The target is a DUF4145 domain-containing protein from Oceanospirillales.

Target sequence: MSTLNVVKREGDHLTYSWLTLFAEEKLITQTWVETLDDQPQEAVFLEAFVSRFGRMQDTLADKLLPRWLQALAEKPGSQIETLNRAERLGVVNSVEGWLIARKLRNQLVHEYMENAREFAEAINIARDSSLMLLSTYNQLHHYAENKMLLTELPGLLNLPN

Starting minibinder sequence: EKLRFFRLFEYDEKDLYESIVEYLEKKGYPFETMFEYEEDEPEFALFFVIVNEKAFKELKNLR

Co-folded model of the target and the binder:
Amino acid sequence: MSTLNVVKREGDHLTYSWLTLFAEEKLITQTWVETLDDQPQEAVFLEAFVSRFGRMQDTLADKLLPRWLQALAEKPGSQIETLNRAERLGVVNSVEGWLIARKLRNQLVHEYMENAREFAEAINIARDSSLMLLSTYNQLHHYAENKMLLTELPGLLNLPN
Amino acid sequence: EKLRFFRLFEYDEKDLYESIVEYLEKKGYPFETMFEYEEDEPEFALFFVIVNEKAFKELKNLR
Repeated sequence: MSTLNVVKREGDHLTYSWLTLFAEEKLITQTWVETLDDQPQEAVFLEAFVSRFGRMQDTLADKLLPRWLQALAEKPGSQIETLNRAERLGVVNSVEGWLIARKLRNQLVHEYMENAREFAEAINIARDSSLMLLSTYNQLHHYAENKMLLTELPGLLNLPN
Repeated sequence: EKLRFFRLFEYDEKDLYESIVEYLEKKGYPFETMFEYEEDEPEFALFFVIVNEKAFKELKNLR
């Protein structure tokens, strides 16, 4: 289960960045974004979070979920077909939430810096979408353990509050 | 002198990261580096470069 192990480690790193960037119930505001040039440590925390958010999402969507469905003898399909199937099997709670996260990942990577309000909003949505990614891993882990009867799985992720 | 965040580099960009650091050293521009990694998982490494305003403007096309 090398892909499952990779996603577990990506989730550990994302959790660390999540806790670091959003420490002490921090709210990301337009003003916070506008002052990042004067706050290089906060810019480092943000960039690490964005990188790890995108990386876990990419591995989950592009590798883990399709490979899991292939192990269940499912035919290869589009990303939307993969998400719909995962939702029906209880591993993905909301296809819509996942599609929002995919769009958001592209927005954050392309750096929509001309509108600090929109960028701040995207970061705050990514905060919540990260919890969805971590939960998706845990739900797939439970499915692998309970329905596929696999053993020697990596641990569960601890969702930050 | 005031420093600002320039760019994050992932492990597969390590050669570019090292080239930029070497350039900054040769020019004498003030800069700082930071990195995050675990020795048993180098593919997850992140490298960060923080530079002065002159270097930032000169190298902005590499962001």

All structures and binding effects described here are computed, and none has been measured.

What happens with L3->M + E41->L? Both positions lie in binder loops: L3 only grazes the target's D37 and P40, while E41 rests against the target's R9 and forms a salt bridge with it. The variant is predicted to bind worse, so the starting sequence remains the working design. M3 is just as peripheral, and L41 touches the target's M1 and R9 without any charge pairing. Leucine may offer too little in return for the salt bridge, though the two substitutions cannot be separated.

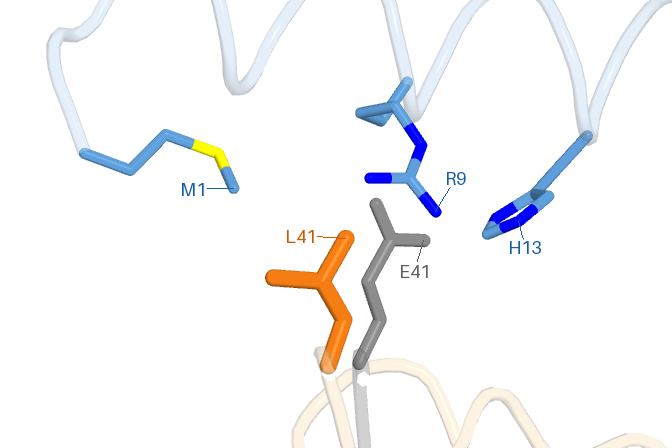
E41->L beside target residues M1, R9 and H13, with the old side chain in gray, the new one in orange and the target in blue. Dashes in these pictures mark polar contacts in a single prediction; a bond that most other predictions lack is treated as absent in the text.

How does the binder respond to E36->W + E38->D? Its E36, on the second strand, forms a salt bridge with the target's R52, and its loop residue E38 forms another with the target's R9. The pair is predicted to be beneficial, and both substitutions enter the working design. W36 spreads across the target's V44, F45, A48 and R52, while the shorter aspartate scarcely reaches R9. Covering this largely nonpolar helical patch with a broad ring is plausibly worth more than the lost charge pairs.

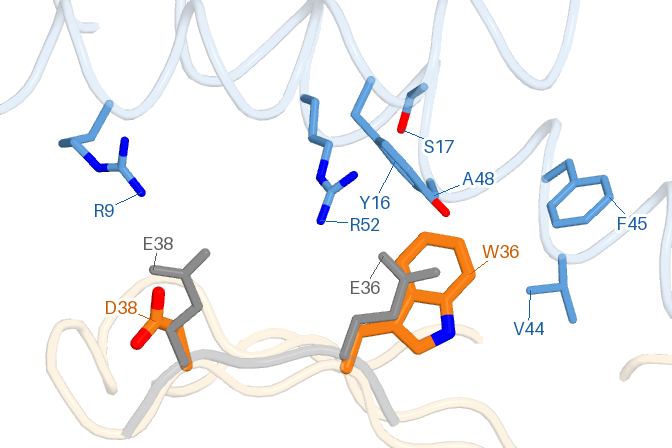
E36->W + E38->D with target residues R9, V44, F45, A48 and R52.

What about L8->Y + R63->S? The binder's L8, on the first strand, lies against the target's E47 and S51, and its terminal R63 now leans on the target's Y112. This variant is expected to be a much weaker binder. It has no reliably modelled placement on the target, so there are no new contacts to inspect. Tyrosine may be too large for its site, but shortening the arginine could also contribute.

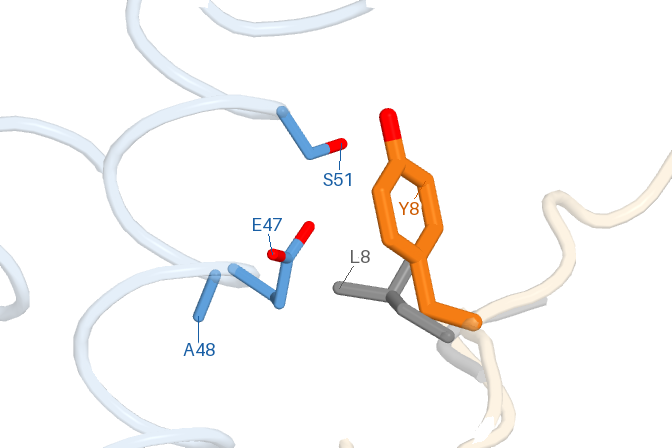
L8->Y near target residues E47, A48 and S51.

Where does W36->E + E41->D lead? W36 covers the target's V44, F45, A48 and R52, while E41 pairs with the target's R9 and hydrogen-bonds to its H13. The result is predicted to bind far worse. E36 recovers its salt bridge to R52 and D41 keeps one to R9, yet the nonpolar patch loses its cover. Removing the ring is the likelier cause, although position 41 changes too.

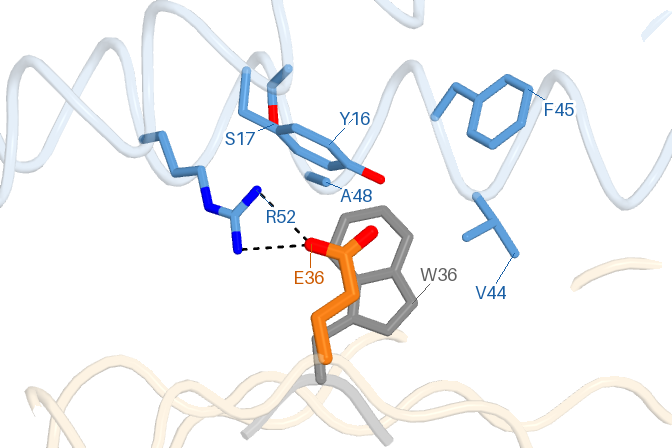
W36->E facing target residues V44, F45, A48 and R52.

What does F44->H do? This phenylalanine sits in a binder loop and nestles among the target's R9, E10, H13 and R55. The substitution is predicted to be strongly deleterious, and the model no longer settles on a clear complex. Although those neighbors are polar, their carbon segments and flat groups can line a pocket for a phenyl ring. A smaller, more polar histidine probably fills it poorly.

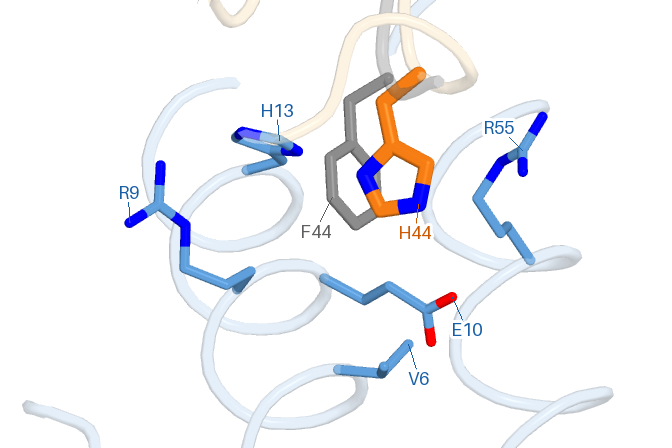
F44->H among target residues V6, R9, E10, H13 and R55.

How do E43->N + L46->E fare together? The binder's loop residue E43 makes a backbone hydrogen bond to the target's R55, and L46, on the third strand, sits against the target's A48. A much weaker binder is expected, with no dependable docking arrangement. Asparagine could in principle keep a backbone bond, so suspicion falls on L46->E, which puts a charge against a methyl group. Neither substitution is tested alone.

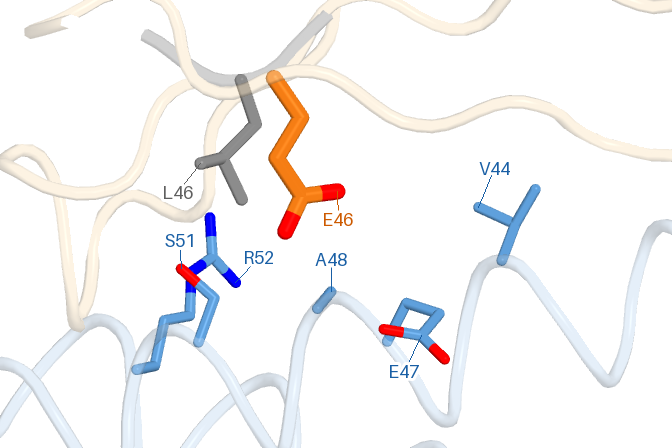
L46->E, overlaid on the working design's pose, with target residues V44, E47, A48, S51 and R52.

What comes of F5->I + F44->L? F5, on the binder's first strand, lies over the target's A43, V44 and E47, and F44 occupies the site between the target's R9, E10, H13 and R55. The variant is predicted to bind much worse, and its position on the target is uncertain. Both replacements are hydrophobic, which suggests that at least one site also needs the size or flatness of a ring.

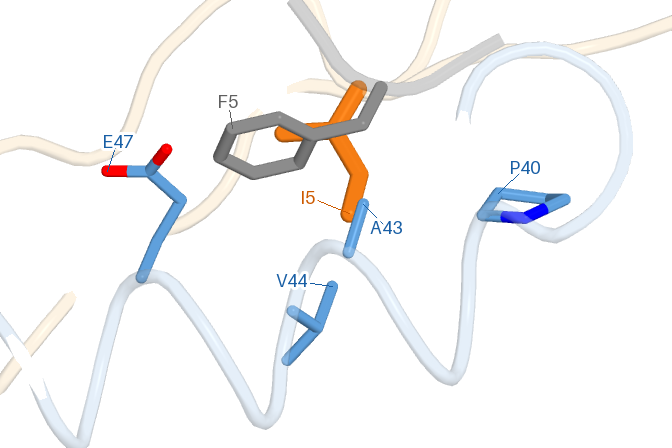
F5->I, overlaid on the working design's pose, with target residues P40, A43, V44 and E47.

What is the effect of R4->D? This first-strand arginine lies along the target's D37 and forms a salt bridge with it. Reversing the charge is predicted to be highly deleterious, and no convincing complex emerges. An aspartate here would face the target's acidic D37 and D38, probably turning attraction into repulsion.

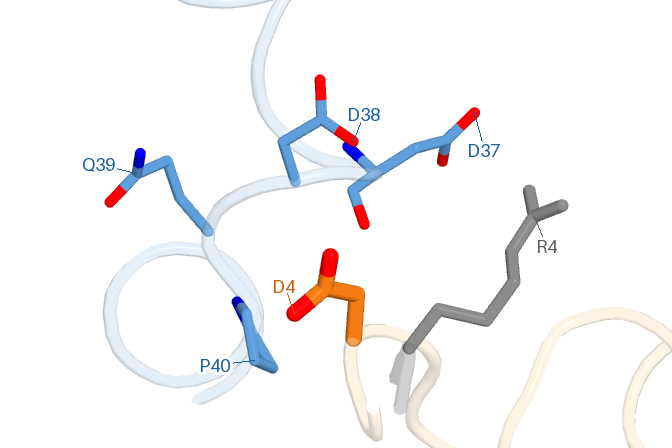
R4->D, overlaid on the working design's pose, with target residues D37, D38, Q39 and P40.

And D38->E? The binder's loop aspartate makes only glancing contact with the target's R9. Restoring the original glutamate is predicted to be roughly neutral, so the working design keeps D38. The longer side chain regains the salt bridge to R9 with no apparent net benefit. This also points to W36 as the source of the gain in the second round.

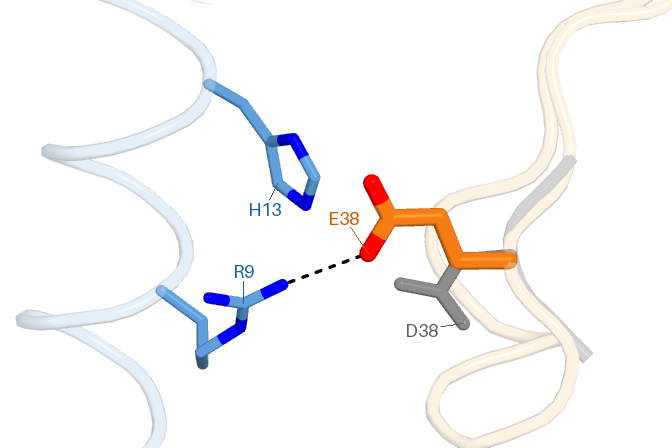
D38->E beside target residues R9 and H13.

How does F48->M + R63->V play out? The binder's F48, on the third strand, presses on the target's V44 and A48, while R63 touches the target's Y112. The combination is expected to be a far weaker binder and lacks a trustworthy bound structure. Flexible methionine may be a poor stand-in for a rigid ring, but the terminal substitution could share the responsibility.

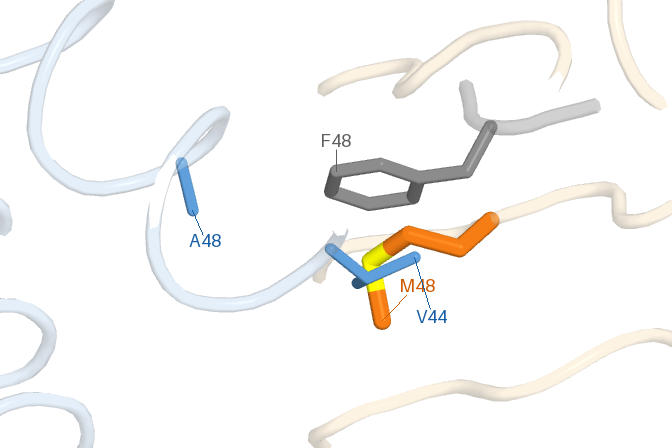
F48->M opposite target residues V44 and A48.

What follows from I50->F? Further along the binder's third strand, I50 rests on the target's P40. The variant is predicted to bind far worse, and the model cannot place it with confidence. Isoleucine is compact and favors strands, so a longer, rigid ring may crowd the proline or disturb the binder's own sheet.

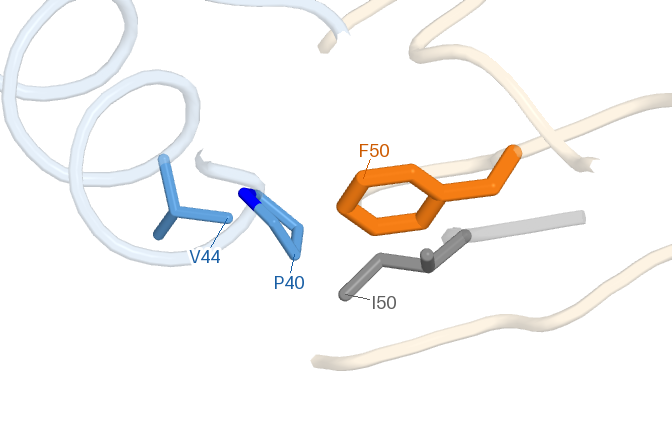
I50->F near target residues P40 and V44.

What does the same ring do in L46->F? The binder's L46 contacts the target's A48 from the third strand. Here the prediction is for a much weaker binder. F46 touches the target's V44 as well as A48, but the binder now docks in a different way. The original arrangement probably lacks room for the ring, so the extra contact is no sign of a better fit.

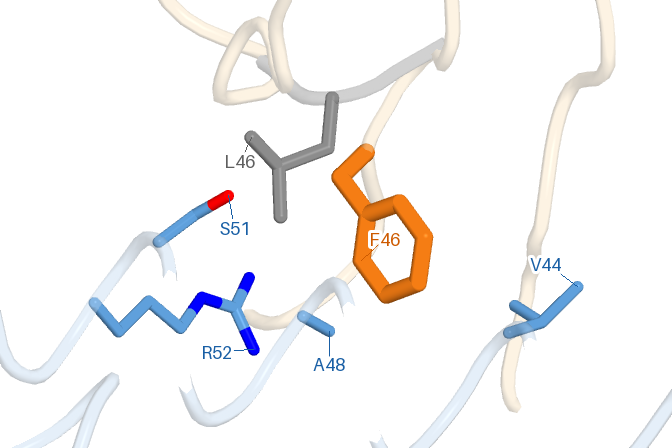
L46->F with target residues V44, A48, S51 and R52.

What happens at the chain ends with K2->R + R63->G? The binder's K2 both leans on the target's D38 and forms a salt bridge with it, and R63 lies against the target's Y112. The pair is predicted to be deleterious. R2 keeps the salt bridge but loses the close packing, and G63 makes no lasting contact. Either small loss could account for the decline.

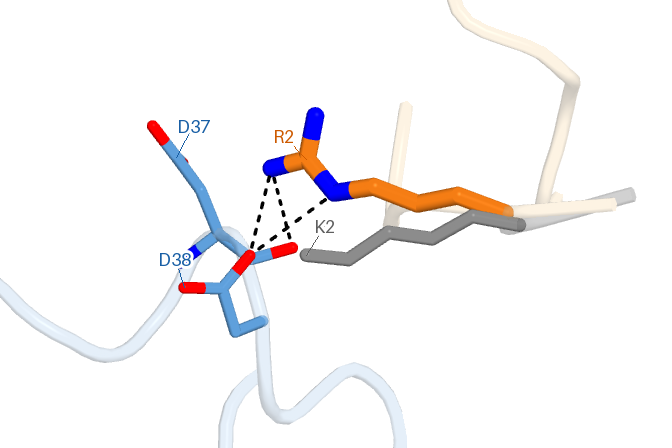
K2->R beside target residues D37 and D38.

How is D38->V received? The binder's D38, in its loop, only brushes the target's R9. With valine, the design is predicted to bind much worse. V38 touches the target's H13, and the binder's E10 gains a salt bridge to the target's R55, so the contacts do not explain the drop. Since aspartate and glutamate perform alike, the loop may need a negative charge here or dislike a branched, nonpolar residue.

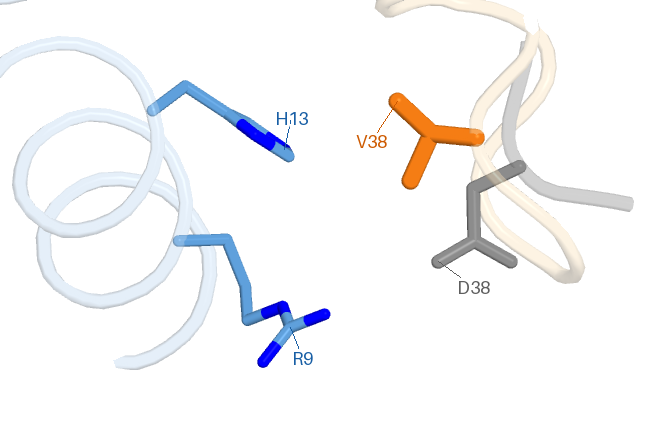
D38->V next to target residues R9 and H13.

What does E41->Y bring? The binder's loop glutamate lies against the target's R9, pairs with its charge and hydrogen-bonds to the target's H13. The variant is expected to be a stronger binder, and Y41 joins the working design. Its ring settles against the target's V6 and R9. Elsewhere, the binder's R4 trades packing on the target's D37 for a salt bridge to the target's D38, F5 gains a backbone-to-backbone hydrogen bond with D37, and the binder's E10 pairs with the target's R55. A flat ring may suit arginine and valine better than the earlier leucine does, and it seems to help seat the whole binder.

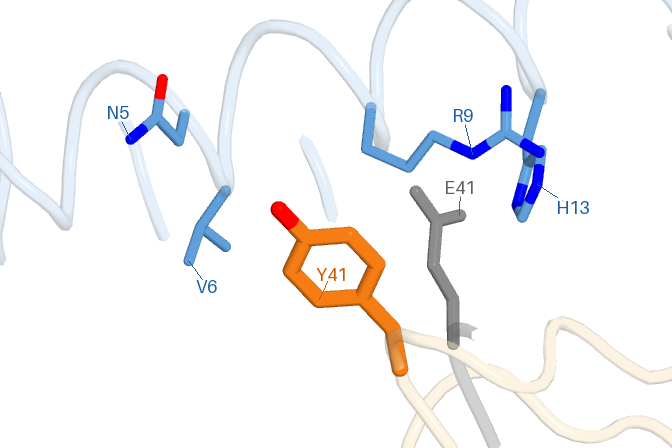
E41->Y with target residues N5, V6, R9 and H13.

What does L8->Y do on its own? In the updated working design, this first-strand leucine touches the target's E47. The substitution is predicted to be strongly deleterious. Y8 reaches the target's E47 and S51, but the binder loses the R4 salt bridge to the target's D38, the F5 backbone bond and the contact between W36 and the target's V44. The bulkier ring probably levers the sheet out of position, which could also explain the third round.

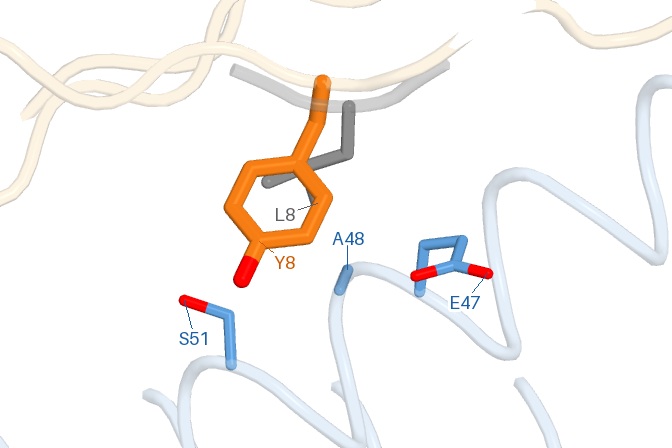
L8->Y against target residues E47, A48 and S51.

How about W36->D + F48->M? On neighboring binder strands, W36 spans the target's V44, F45, A48 and R52, and F48 also rests on V44. The variant is predicted to bind far worse. D36 retains only a salt bridge to R52, M48 still meets V44, and the F5 backbone bond and R4's pairing with the target's D38 disappear. As in the fourth round, an acid appears unable to replace the tryptophan, although M48 may add to the loss.

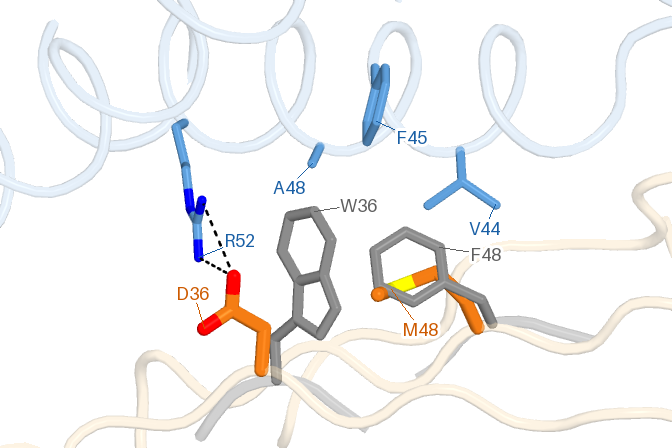
W36->D + F48->M facing target residues V44, F45, A48 and R52.

What changes with E10->F? The binder's E10, on the first strand, hydrogen-bonds to the target's S51 and forms a salt bridge with its R55. A weaker binder is expected. F10 lies against S51 but can make neither polar interaction. The E43 backbone bond to R55 also goes, along with the R4 salt bridge and F5 backbone bond, suggesting that the glutamate helps hold the sheet in place.

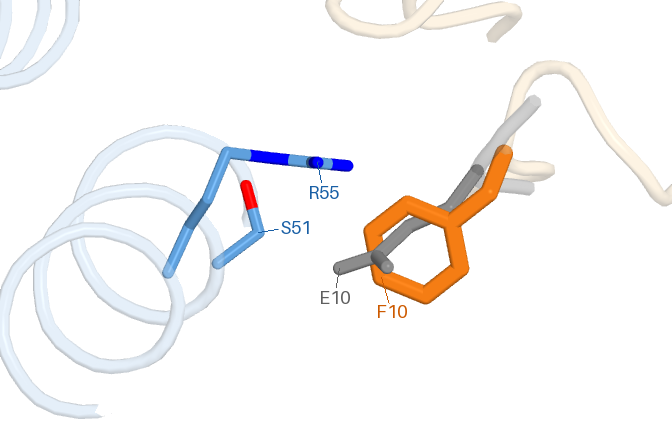
E10->F near target residues S51 and R55.

What is the outcome of M34->F? This methionine on the binder's second strand touches the target's V44. The variant is predicted to bind worse. F34 finds no consistent contact with the target, and nearby W36 loses touch with the target's F45. A flexible chain can presumably bend toward V44 in a way the ring cannot.

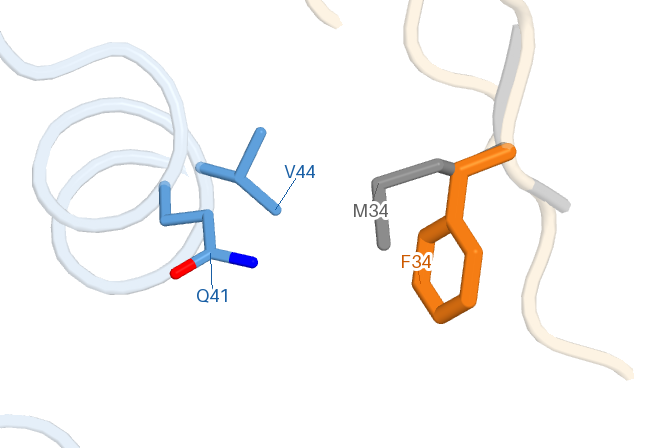
M34->F with target residues Q41 and V44.

The best design overall carries E36->W + E38->D + E41->Y. It is predicted to bind far better than the starting design, with a confidently modelled interface.

Final sequence: EKLRFFRLFEYDEKDLYESIVEYLEKKGYPFETMFWYDEDYPEFALFFVIVNEKAFKELKNLR

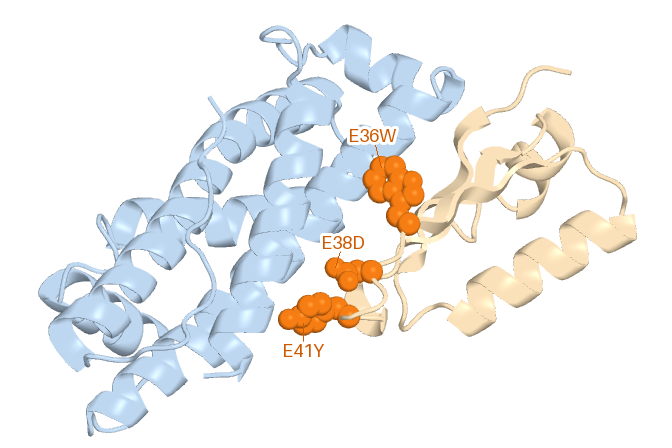
The final complex, with the target in pale blue, the binder in pale orange and the side chains that differ from the start as orange spheres.

The predictions favor a binder that covers the target's helical face around P40, A43, V44, F45 and A48 with well-fitted nonpolar side chains. The binder's W36 is central, supported by F5 and F48, though those two are only tested alongside other substitutions. The binder's L8, M34, L46 and I50 appear to need their slimmer shapes, since an aromatic replacement at each is predicted to bind worse.

Around the target's V6, R9, H13 and R55, the predictions favor rings at binder positions 41 and 44, specifically tyrosine and phenylalanine. They also favor an acid at binder position 38, where aspartate engages R9 and H13 in the final model. Polar contacts flank this packing: the binder's R4 faces the target's acidic D37 and D38, and the binder's E10 meets the target's S51 and R55.

The changes to avoid, by these predictions, are reversing the charge at binder position 4, placing a nonpolar residue at 10 or 38, swapping F44 for histidine, and giving up W36 for an acid that offers only a salt bridge.